Antibody variants against a lactococcin 972 family bacteriocin

The target is a lactococcin 972 family bacteriocin from Streptococcus: MKKLRQFILLGTLLATTTYGITAFAATYGNNAHGVKNTEHFQLYYVGEAWTNQRGNSAWIKYYRNGSFIGSAVAYKDNWRTDNGKVYDSVTIWDSMNPWAPKTTFTYKL

Our first template is an antibody Fv, its heavy (HC) and light (LC) chains each numbered sequentially: VH: QVQLVQSGAEVKKPGASVKVSCKAFGYNFTDHHIHWVRQAPGQGLEWVGWILPKAGYTNYAQKFQGRVTMTRDTSISTAYMELSRLRSDDTAVYYCARRGLDYNTLDIWGQGTMVTVSS VL: DIQMTQSPSSVSASVGDRVTIACRASESTEGGLNWYQQRPGKAPQLLIYAANELQSGVPSRFSGSGSGTDFTLTINSLQPEDFATYYCQQFYGPHTTFGGGTKLEIK

A model of the two together, with the target as the first chain:
């Protein structure tokens, strides 16, 4: 079984503030192979995944109350010959109920 | 109101190519992946791949890689699937379907395009 | 890729019956499983998502259950308009896949 790996992102926490909306992002990995969670505190999450590594995937998966609710999965097939990245994204809308179960995520690099 | 409208039926000979269009109405086309799913007569659903219109990213099932190309024209909210080097077993109805924003679902489907490949 | 196996491949039932359709994944989908209904000559329509959530507009006689690898679709009090083929779909892996379908024949 492949273990999920996380590493501490020192200095990579991004806070984006726009009028009336606050967003925070955490990026794991690098420009060639990575995932990103952007949290818009009052509304939703955006999950992103990318890789240029053949035969590999990067993914981010979202759960609410222990149940899977959606994911972004970037997988570059081994037979690809180009140097480009593959990319996926998902939007996870938060409940309008502030007491709803917390949304969590796991990821793989 | 939200709908996907596909191009009409096609009859092709083996070795030719076919390009099916899928026009989106009633939603922001660039926000949603478009999936392509086919169904041979009397058979089940088979996933072909998807395109994300905003940036043109694609993901193809291995079976179709090298023969399928998915493109889009965001100015007319239209996705395209082109399948080349057609064989008789490519005879199928080809559907486009929108991926929902929440959960990984196929929530809106086009009416389907029959592609017949015969000698 | 995750393979989806549906059973039975077809079933005959009467109006008013309770029908259960099974779907098994070759590896855990952690509940990332959707159900579609396809009436003859029509495009598929989303019925259930996330294993057990009804899509808007779907009658409450439809329900889904299961997690991991084993999932079921249940129709309580079968109606004539439920004559259709039903497909499960996993959306957990990098390539989504469908089950082979279950054809429901009324009568």

The structures here are computed rather than measured, and every statement about binding is a prediction drawn from a modelled interface.

Trial 1. We begin with LC P94→F, which gives a much poorer predicted binder. In the template, this CDR-L3 proline rests against target Y75. With phenylalanine, the antibody cannot be placed reliably on the target. A broad, rigid ring probably fits badly beside that tyrosine, and the template stays as it is.

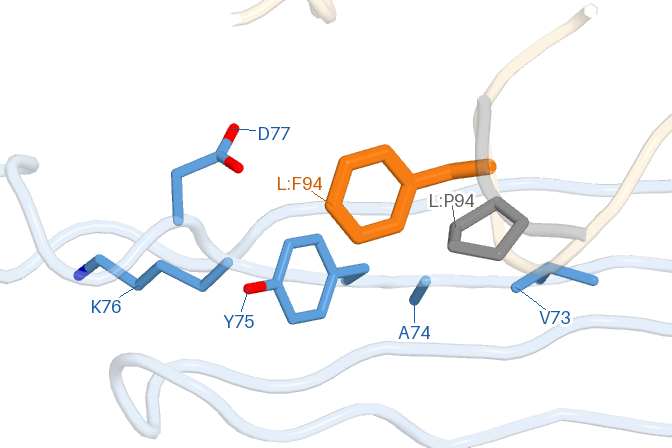
LC P94→F is laid onto the template's pose, with the old side chain gray, the new one orange, and target residues, including V73, Y75 and D77, blue. Only one of the repeated predictions is pictured each time, with dashes for its possible hydrogen bonds; the description keeps to bonds found in a majority of the models.

Trial 2. With HC N59→P and LC H95→F, the modelled interface deteriorates sharply. HC N59, in CDR-H2, has no regular target partner, while LC H95 leans on target Y75. No dependable pose emerges for the variant. Proline may strain the backbone, or histidine's polar ring may be missed, but we cannot separate the two.

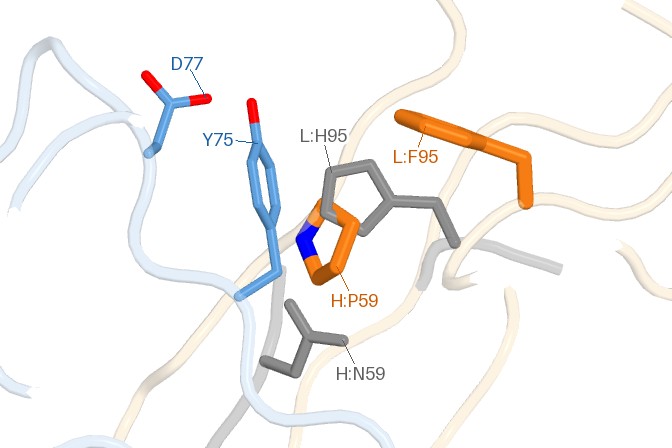
LC H95→F and HC N59→P appear with target Y75 and D77.

Trial 3. Next come HC H33→Y, HC D102→F and LC Y92→G, and the predicted effect is strongly negative. In the template, HC H33 hydrogen-bonds to target D88, HC D102 meets target W93, and LC Y92 lies against target K61 and F68. The variant's placement is uncertain. Glycine removes a packing surface and may loosen CDR-L3, although any of the three changes could be responsible.

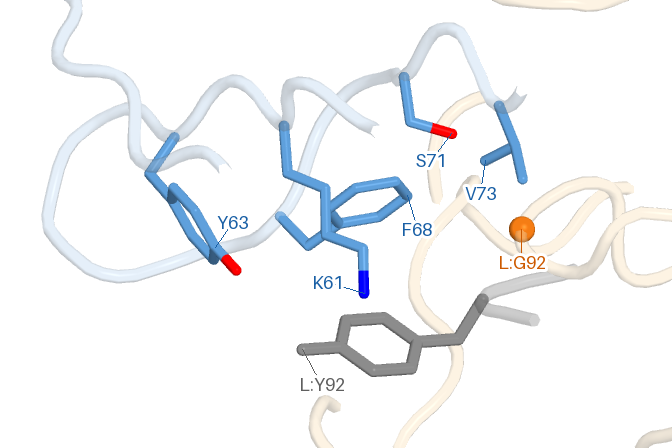
LC Y92→G is shown with target K61, Y63 and F68.

Trial 4. Pairing HC N104→M with LC H95→G is predicted to be very harmful. HC N104, in CDR-H3, hydrogen-bonds to the backbone of target S71, and methionine has no amide for that job. Glycine, meanwhile, removes the ring that meets target Y75. Either loss could explain why no clear binding mode remains.

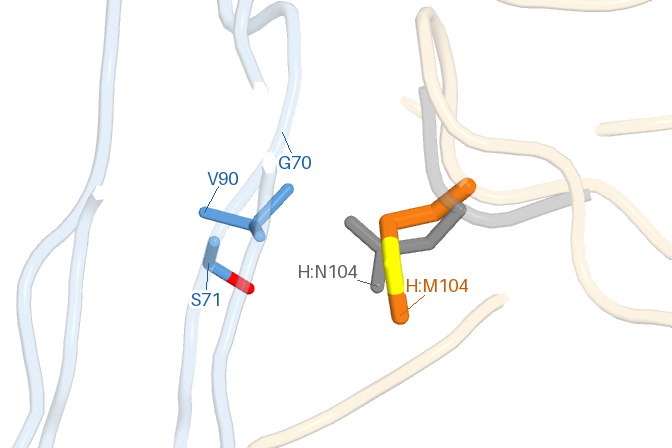
HC N104→M is overlaid on the template's pose near target G70, S71 and V90.

Trial 5. With HC D102→F and LC P94→A, the modelled interface improves. The CDR-H3 aspartate lies against target W93, and phenylalanine keeps that contact while also reaching target T91. An aromatic ring plausibly suits a tryptophan neighbour better than a charge does. LC A94 still meets target Y75, so proline is not needed for that contact. Neither change earns the credit alone, and both enter the template.

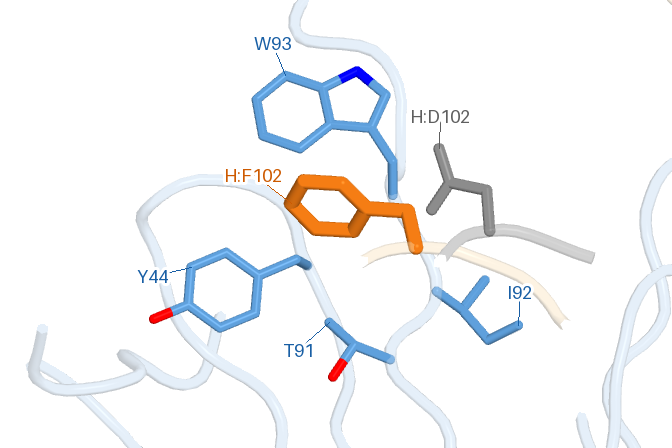
HC D102→F appears with target Y44, T91, I92 and W93.

Trial 6. The variant carrying HC L52→Y and LC G31→R is a far poorer predicted binder. HC L52, in CDR-H2, sits against target Y87, and LC G31, in CDR-L1, just grazes target F68. Both replacements add bulk, so crowding is plausible, but we have no trustworthy pose in which to check.

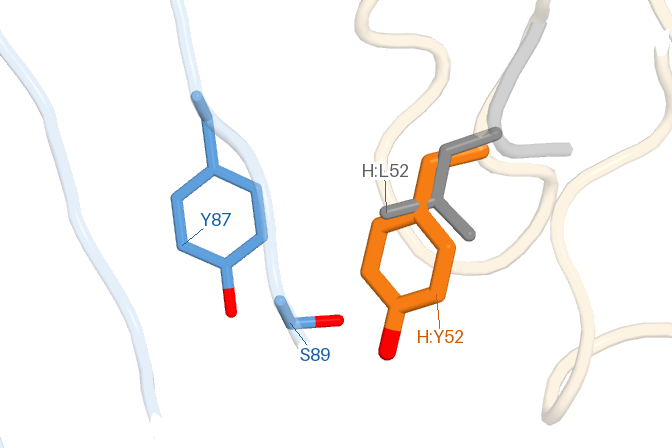
HC L52→Y is shown beside target Y87 and S89.

Trial 7. Now take two CDR-H1 changes, HC D31→G and HC H33→Y. Their predicted effect is negative. HC position 31 has no lasting contact either way. The tyrosine keeps histidine's hydrogen bond to target D88 and adds one to the backbone of target S89. However, HC W50 loses target D88, and HC Y57 loses target V86. The larger ring may gain its bond at its neighbours' expense.

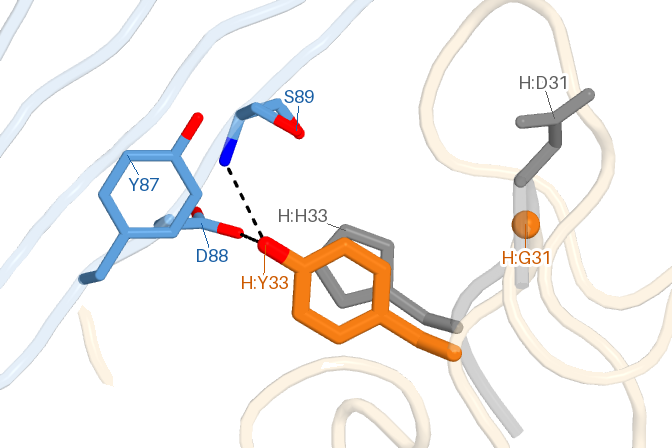
HC H33→Y and HC D31→G appear with target Y87, D88 and S89.

Trial 8. When we combine HC H33→Y, LC G32→Y and LC F91→V, the modelled interface deteriorates severely. In the template, LC G32 brushes target F68, while LC F91 covers target F68, I69 and G70. Adding a ring at one position and removing it at the other may spoil this fit, and the histidine bonded to target D88 is replaced too. Without a reliable pose, the cause stays open.

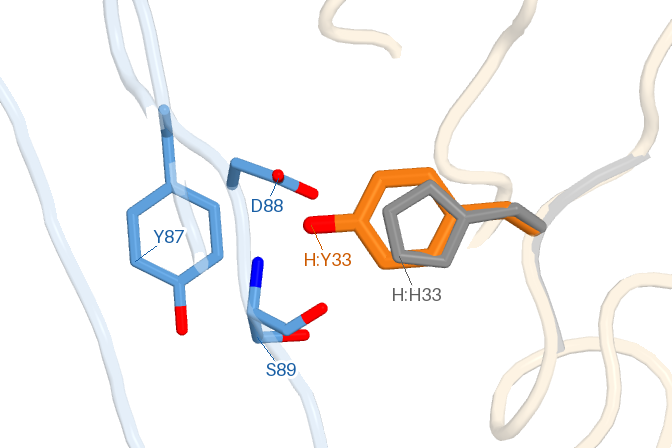
HC H33→Y is laid onto the template's pose beside target Y87, D88 and S89.

Trial 9. On its own, LC G31→L is predicted to be very harmful. The glycine only skims target F68, yet the leucine variant finds no convincing placement. This position probably needs either the space glycine leaves or the backbone shapes it permits. A faint contact, then, does not mean a residue is free to change.

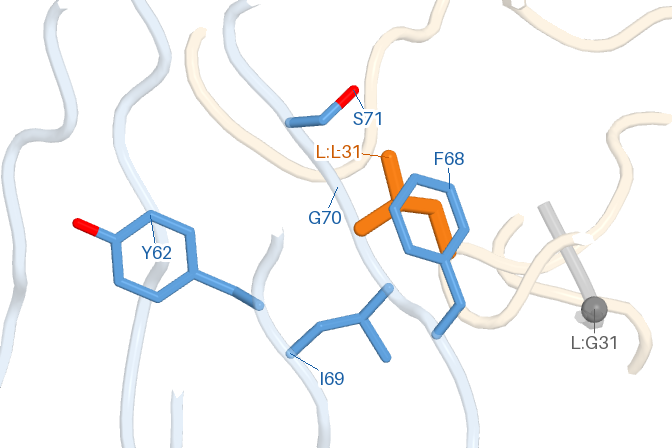
LC G31→L is overlaid on the template's pose near target F68, I69 and G70.

Trial 10. Together, HC N28→T, HC H33→Y and LC E53→T make a much poorer predicted binder. Neither threonine engages the target consistently, nor do the residues they replace. Tyrosine again bonds to target D88 and the target S89 backbone, while HC Y57 loses target V86 and LC E30 loses its packing against target Y63. The extra bond apparently cannot offset the disturbance elsewhere.

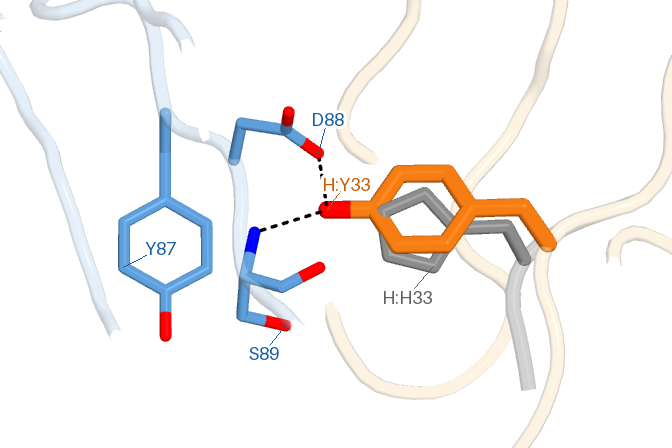
HC H33→Y is shown with target Y87, D88 and S89.

Trial 11. For HC R99→T with LC F91→Y, the predicted effect is strongly negative. The CDR-H3 arginine forms a salt bridge with target D88 and hydrogen-bonds to the target S89 backbone. Short, neutral threonine cannot supply that charge pairing. The tyrosine also adds a hydroxyl to a ring that lies against nonpolar target F68 and I69. Either could hurt, and the variant's pose is unresolved.

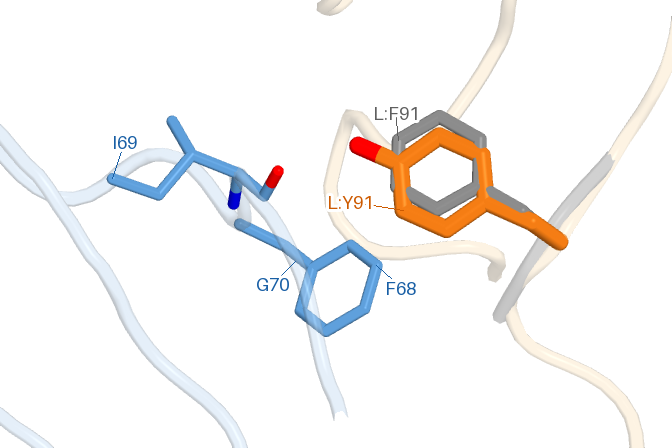
LC F91→Y is laid onto the template's pose beside target F68, I69 and G70.

Trial 12. On its own, LC T29→I gives a much better predicted binder. This CDR-L1 threonine only grazes target F68, isoleucine makes no persistent target contact, and HC Y57 loses target V86. The contacts therefore do not explain the gain. Perhaps the more hydrophobic side chain steadies the loop from within. The change joins the template.

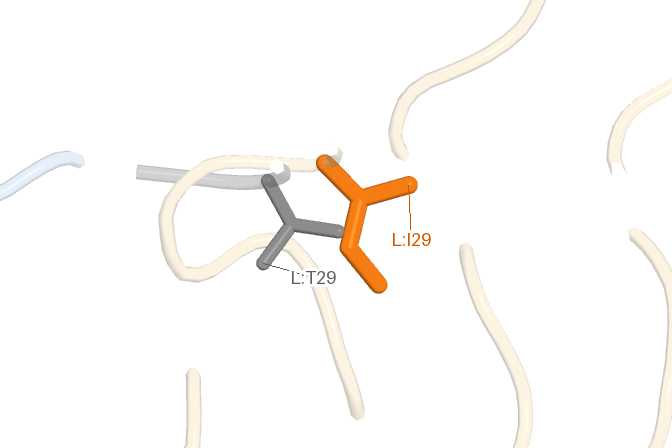
LC T29→I is shown, with no target residue near enough to draw.

Trial 13. With HC R99→Y and LC A94→V, the modelled interface deteriorates. Valine keeps the contact with target Y75. Tyrosine preserves the bond to the target S89 backbone but gives up the salt bridge to target D88, which also loses HC H33 and HC W50. New heavy-chain contacts with target R80, K85 and Y87 seem not to make up for leaving that aspartate without these partners.

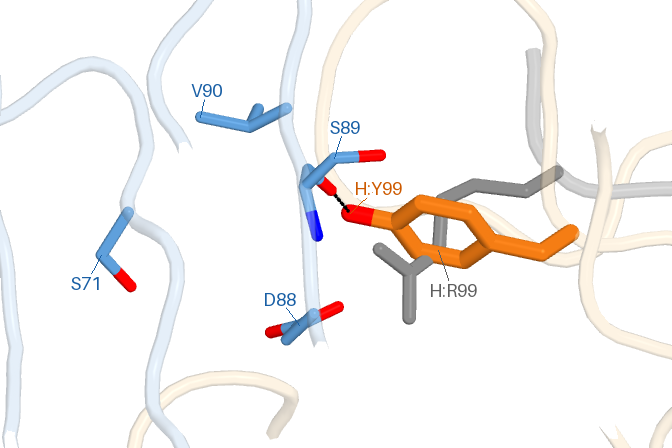
HC R99→Y appears with target S71, D88, S89 and V90.

Trial 14. The pair HC L52→F and HC Y103→T is predicted to be very harmful. Phenylalanine meets target Y87, as leucine does. In CDR-H3, HC Y103 hydrogen-bonds to target R64, lies against target I92 and pairs backbone to backbone with target T91. Threonine merely brushes that last residue, and LC F91 also loses target F68. Removing the tyrosine looks like the larger cost, though it is not tested alone.

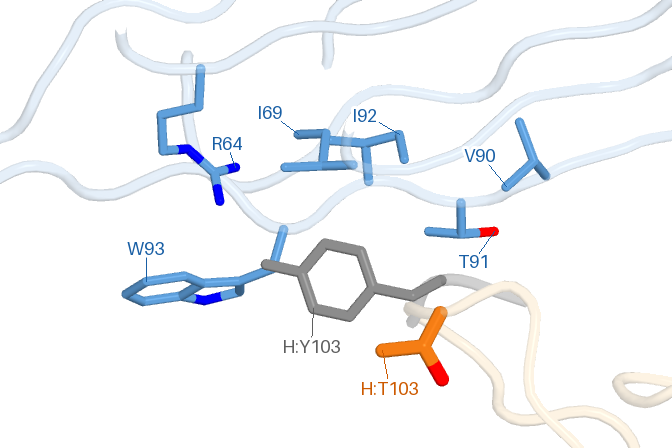
HC Y103→T is shown with target R64, I69, T91, I92 and W93.

Trial 15. Here we have HC W50→Y and LC A94→R, and the result is a poorer predicted binder. The CDR-H2 change trades packing against target D88 for a hydrogen bond to the target Y87 backbone. Arginine still meets target Y75, so a long, flexible side chain can be accommodated there. Contacts appear with target K85 and T91, but HC F102 loses target I92 and HC Y103 loses its bond to target R64, which may outweigh them.

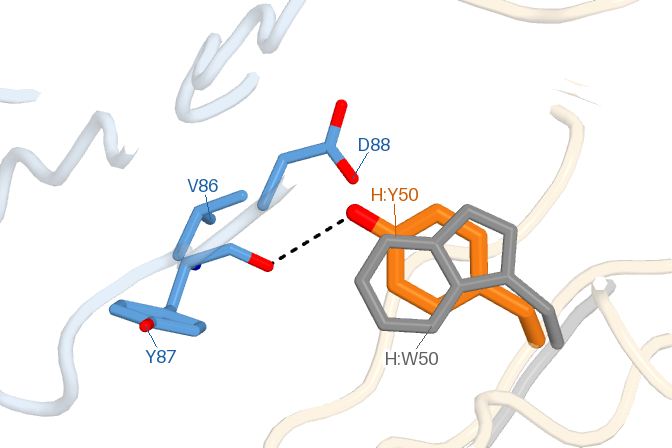
HC W50→Y appears beside target V86, Y87 and D88.

Trial 16. For HC Y57→N with LC G31→I, the predicted effect is strongly negative. Asparagine removes a CDR-H2 ring that rests on target Y87, and isoleucine replaces the glycine near target F68. The complex has no well-defined arrangement. Given what leucine does in trial 9, the LC change could be enough to account for this.

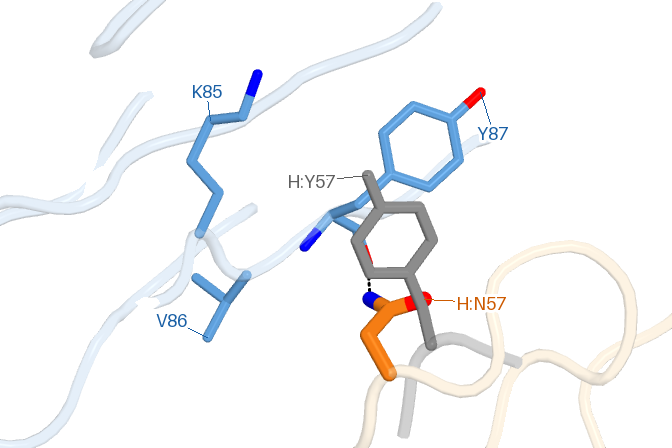
HC Y57→N is shown with target K85, V86 and Y87.

Trial 17. Combining HC K54→N, LC E53→N and LC T96→W is predicted to be helpful. None of the original residues, in CDR-H2, CDR-L2 and CDR-L3 respectively, holds a regular target contact. Of the replacements, only LC N53 touches the target, faintly, at I69, while HC Q62 loses target W79. These contacts do not account for the gain or single out one change. All three enter the template.

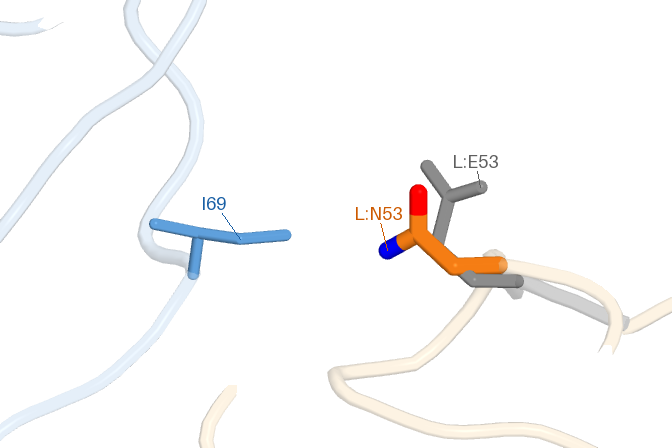
LC E53→N appears near target I69.

Trial 18. With HC F102→M, HC Y103→M and LC E30→V, the modelled interface deteriorates greatly. HC M102 keeps target T91 and W93 but loses target Y44 and I92. HC M103 retains only a glancing contact with target T91. Valine still meets target F68 but gives up glutamate's salt bridge to target K61 and hydrogen bond to target Y63. CDR-L3 gains contacts with target K61, V73 and Y75, apparently too little to replace the lost rings and charge.

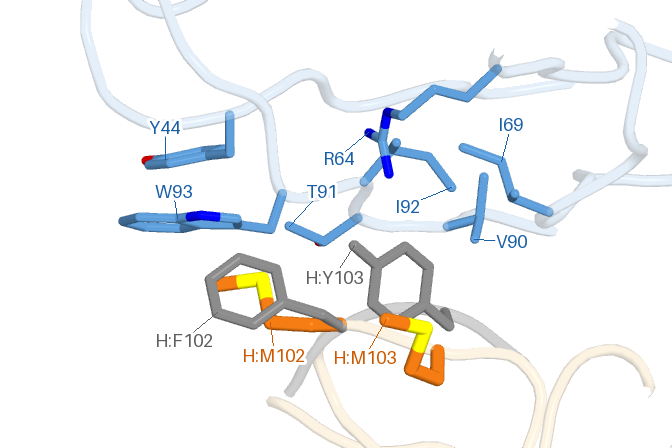
HC Y103→M and HC F102→M are shown with target Y44, R64, T91, I92 and W93.

The best design overall is the template from trial 17, a far better predicted binder than the start. It carries HC K54→N and D102→F, together with LC T29→I, E53→N, P94→A and T96→W.

Its sequence is: VH: QVQLVQSGAEVKKPGASVKVSCKAFGYNFTDHHIHWVRQAPGQGLEWVGWILPNAGYTNYAQKFQGRVTMTRDTSISTAYMELSRLRSDDTAVYYCARRGLFYNTLDIWGQGTMVTVSS VL: DIQMTQSPSSVSASVGDRVTIACRASESIEGGLNWYQQRPGKAPQLLIYAANNLQSGVPSRFSGSGSGTDFTLTINSLQPEDFATYYCQQFYGAHWTFGGGTKLEIK

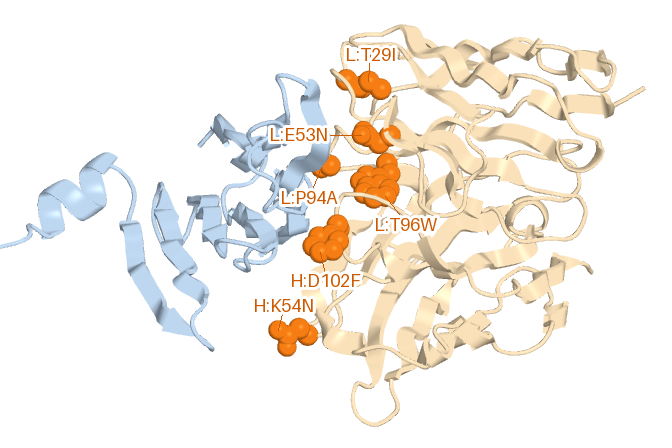
The whole final complex shows the target in pale blue, the binder in pale orange, and side chains that differ from the start as orange spheres.

So what does this target want? On a surface made mostly of strands, the predictions favor matched charges surrounded by aromatic packing. At target D88, they favor the positive charge of HC R99, supported by HC H33 and HC W50, with HC L52 and HC Y57 against neighbouring target Y87. In CDR-H3, they favor phenylalanine at HC 102 and tyrosine at HC 103 along target T91 to W93, and the amide of HC N104 at the target S71 backbone.

On the light chain, they favor acidic LC E30 facing target K61 and Y63, the rings of LC F91 and Y92 against target F68, and a compact alanine at LC 94 beside target Y75. Many of these preferences rest on combined changes. The clearest individual ones are glycine at LC 31 and isoleucine at LC 29, despite their having little or no contact with the target.

The predictions argue against bulky side chains at LC 31 and phenylalanine at LC 94. With less certainty about each position, they also argue against tyrosine at HC 33, removing the charge pairs or the CDR-H3 rings, and accepting a new hydrogen bond at the cost of existing packing.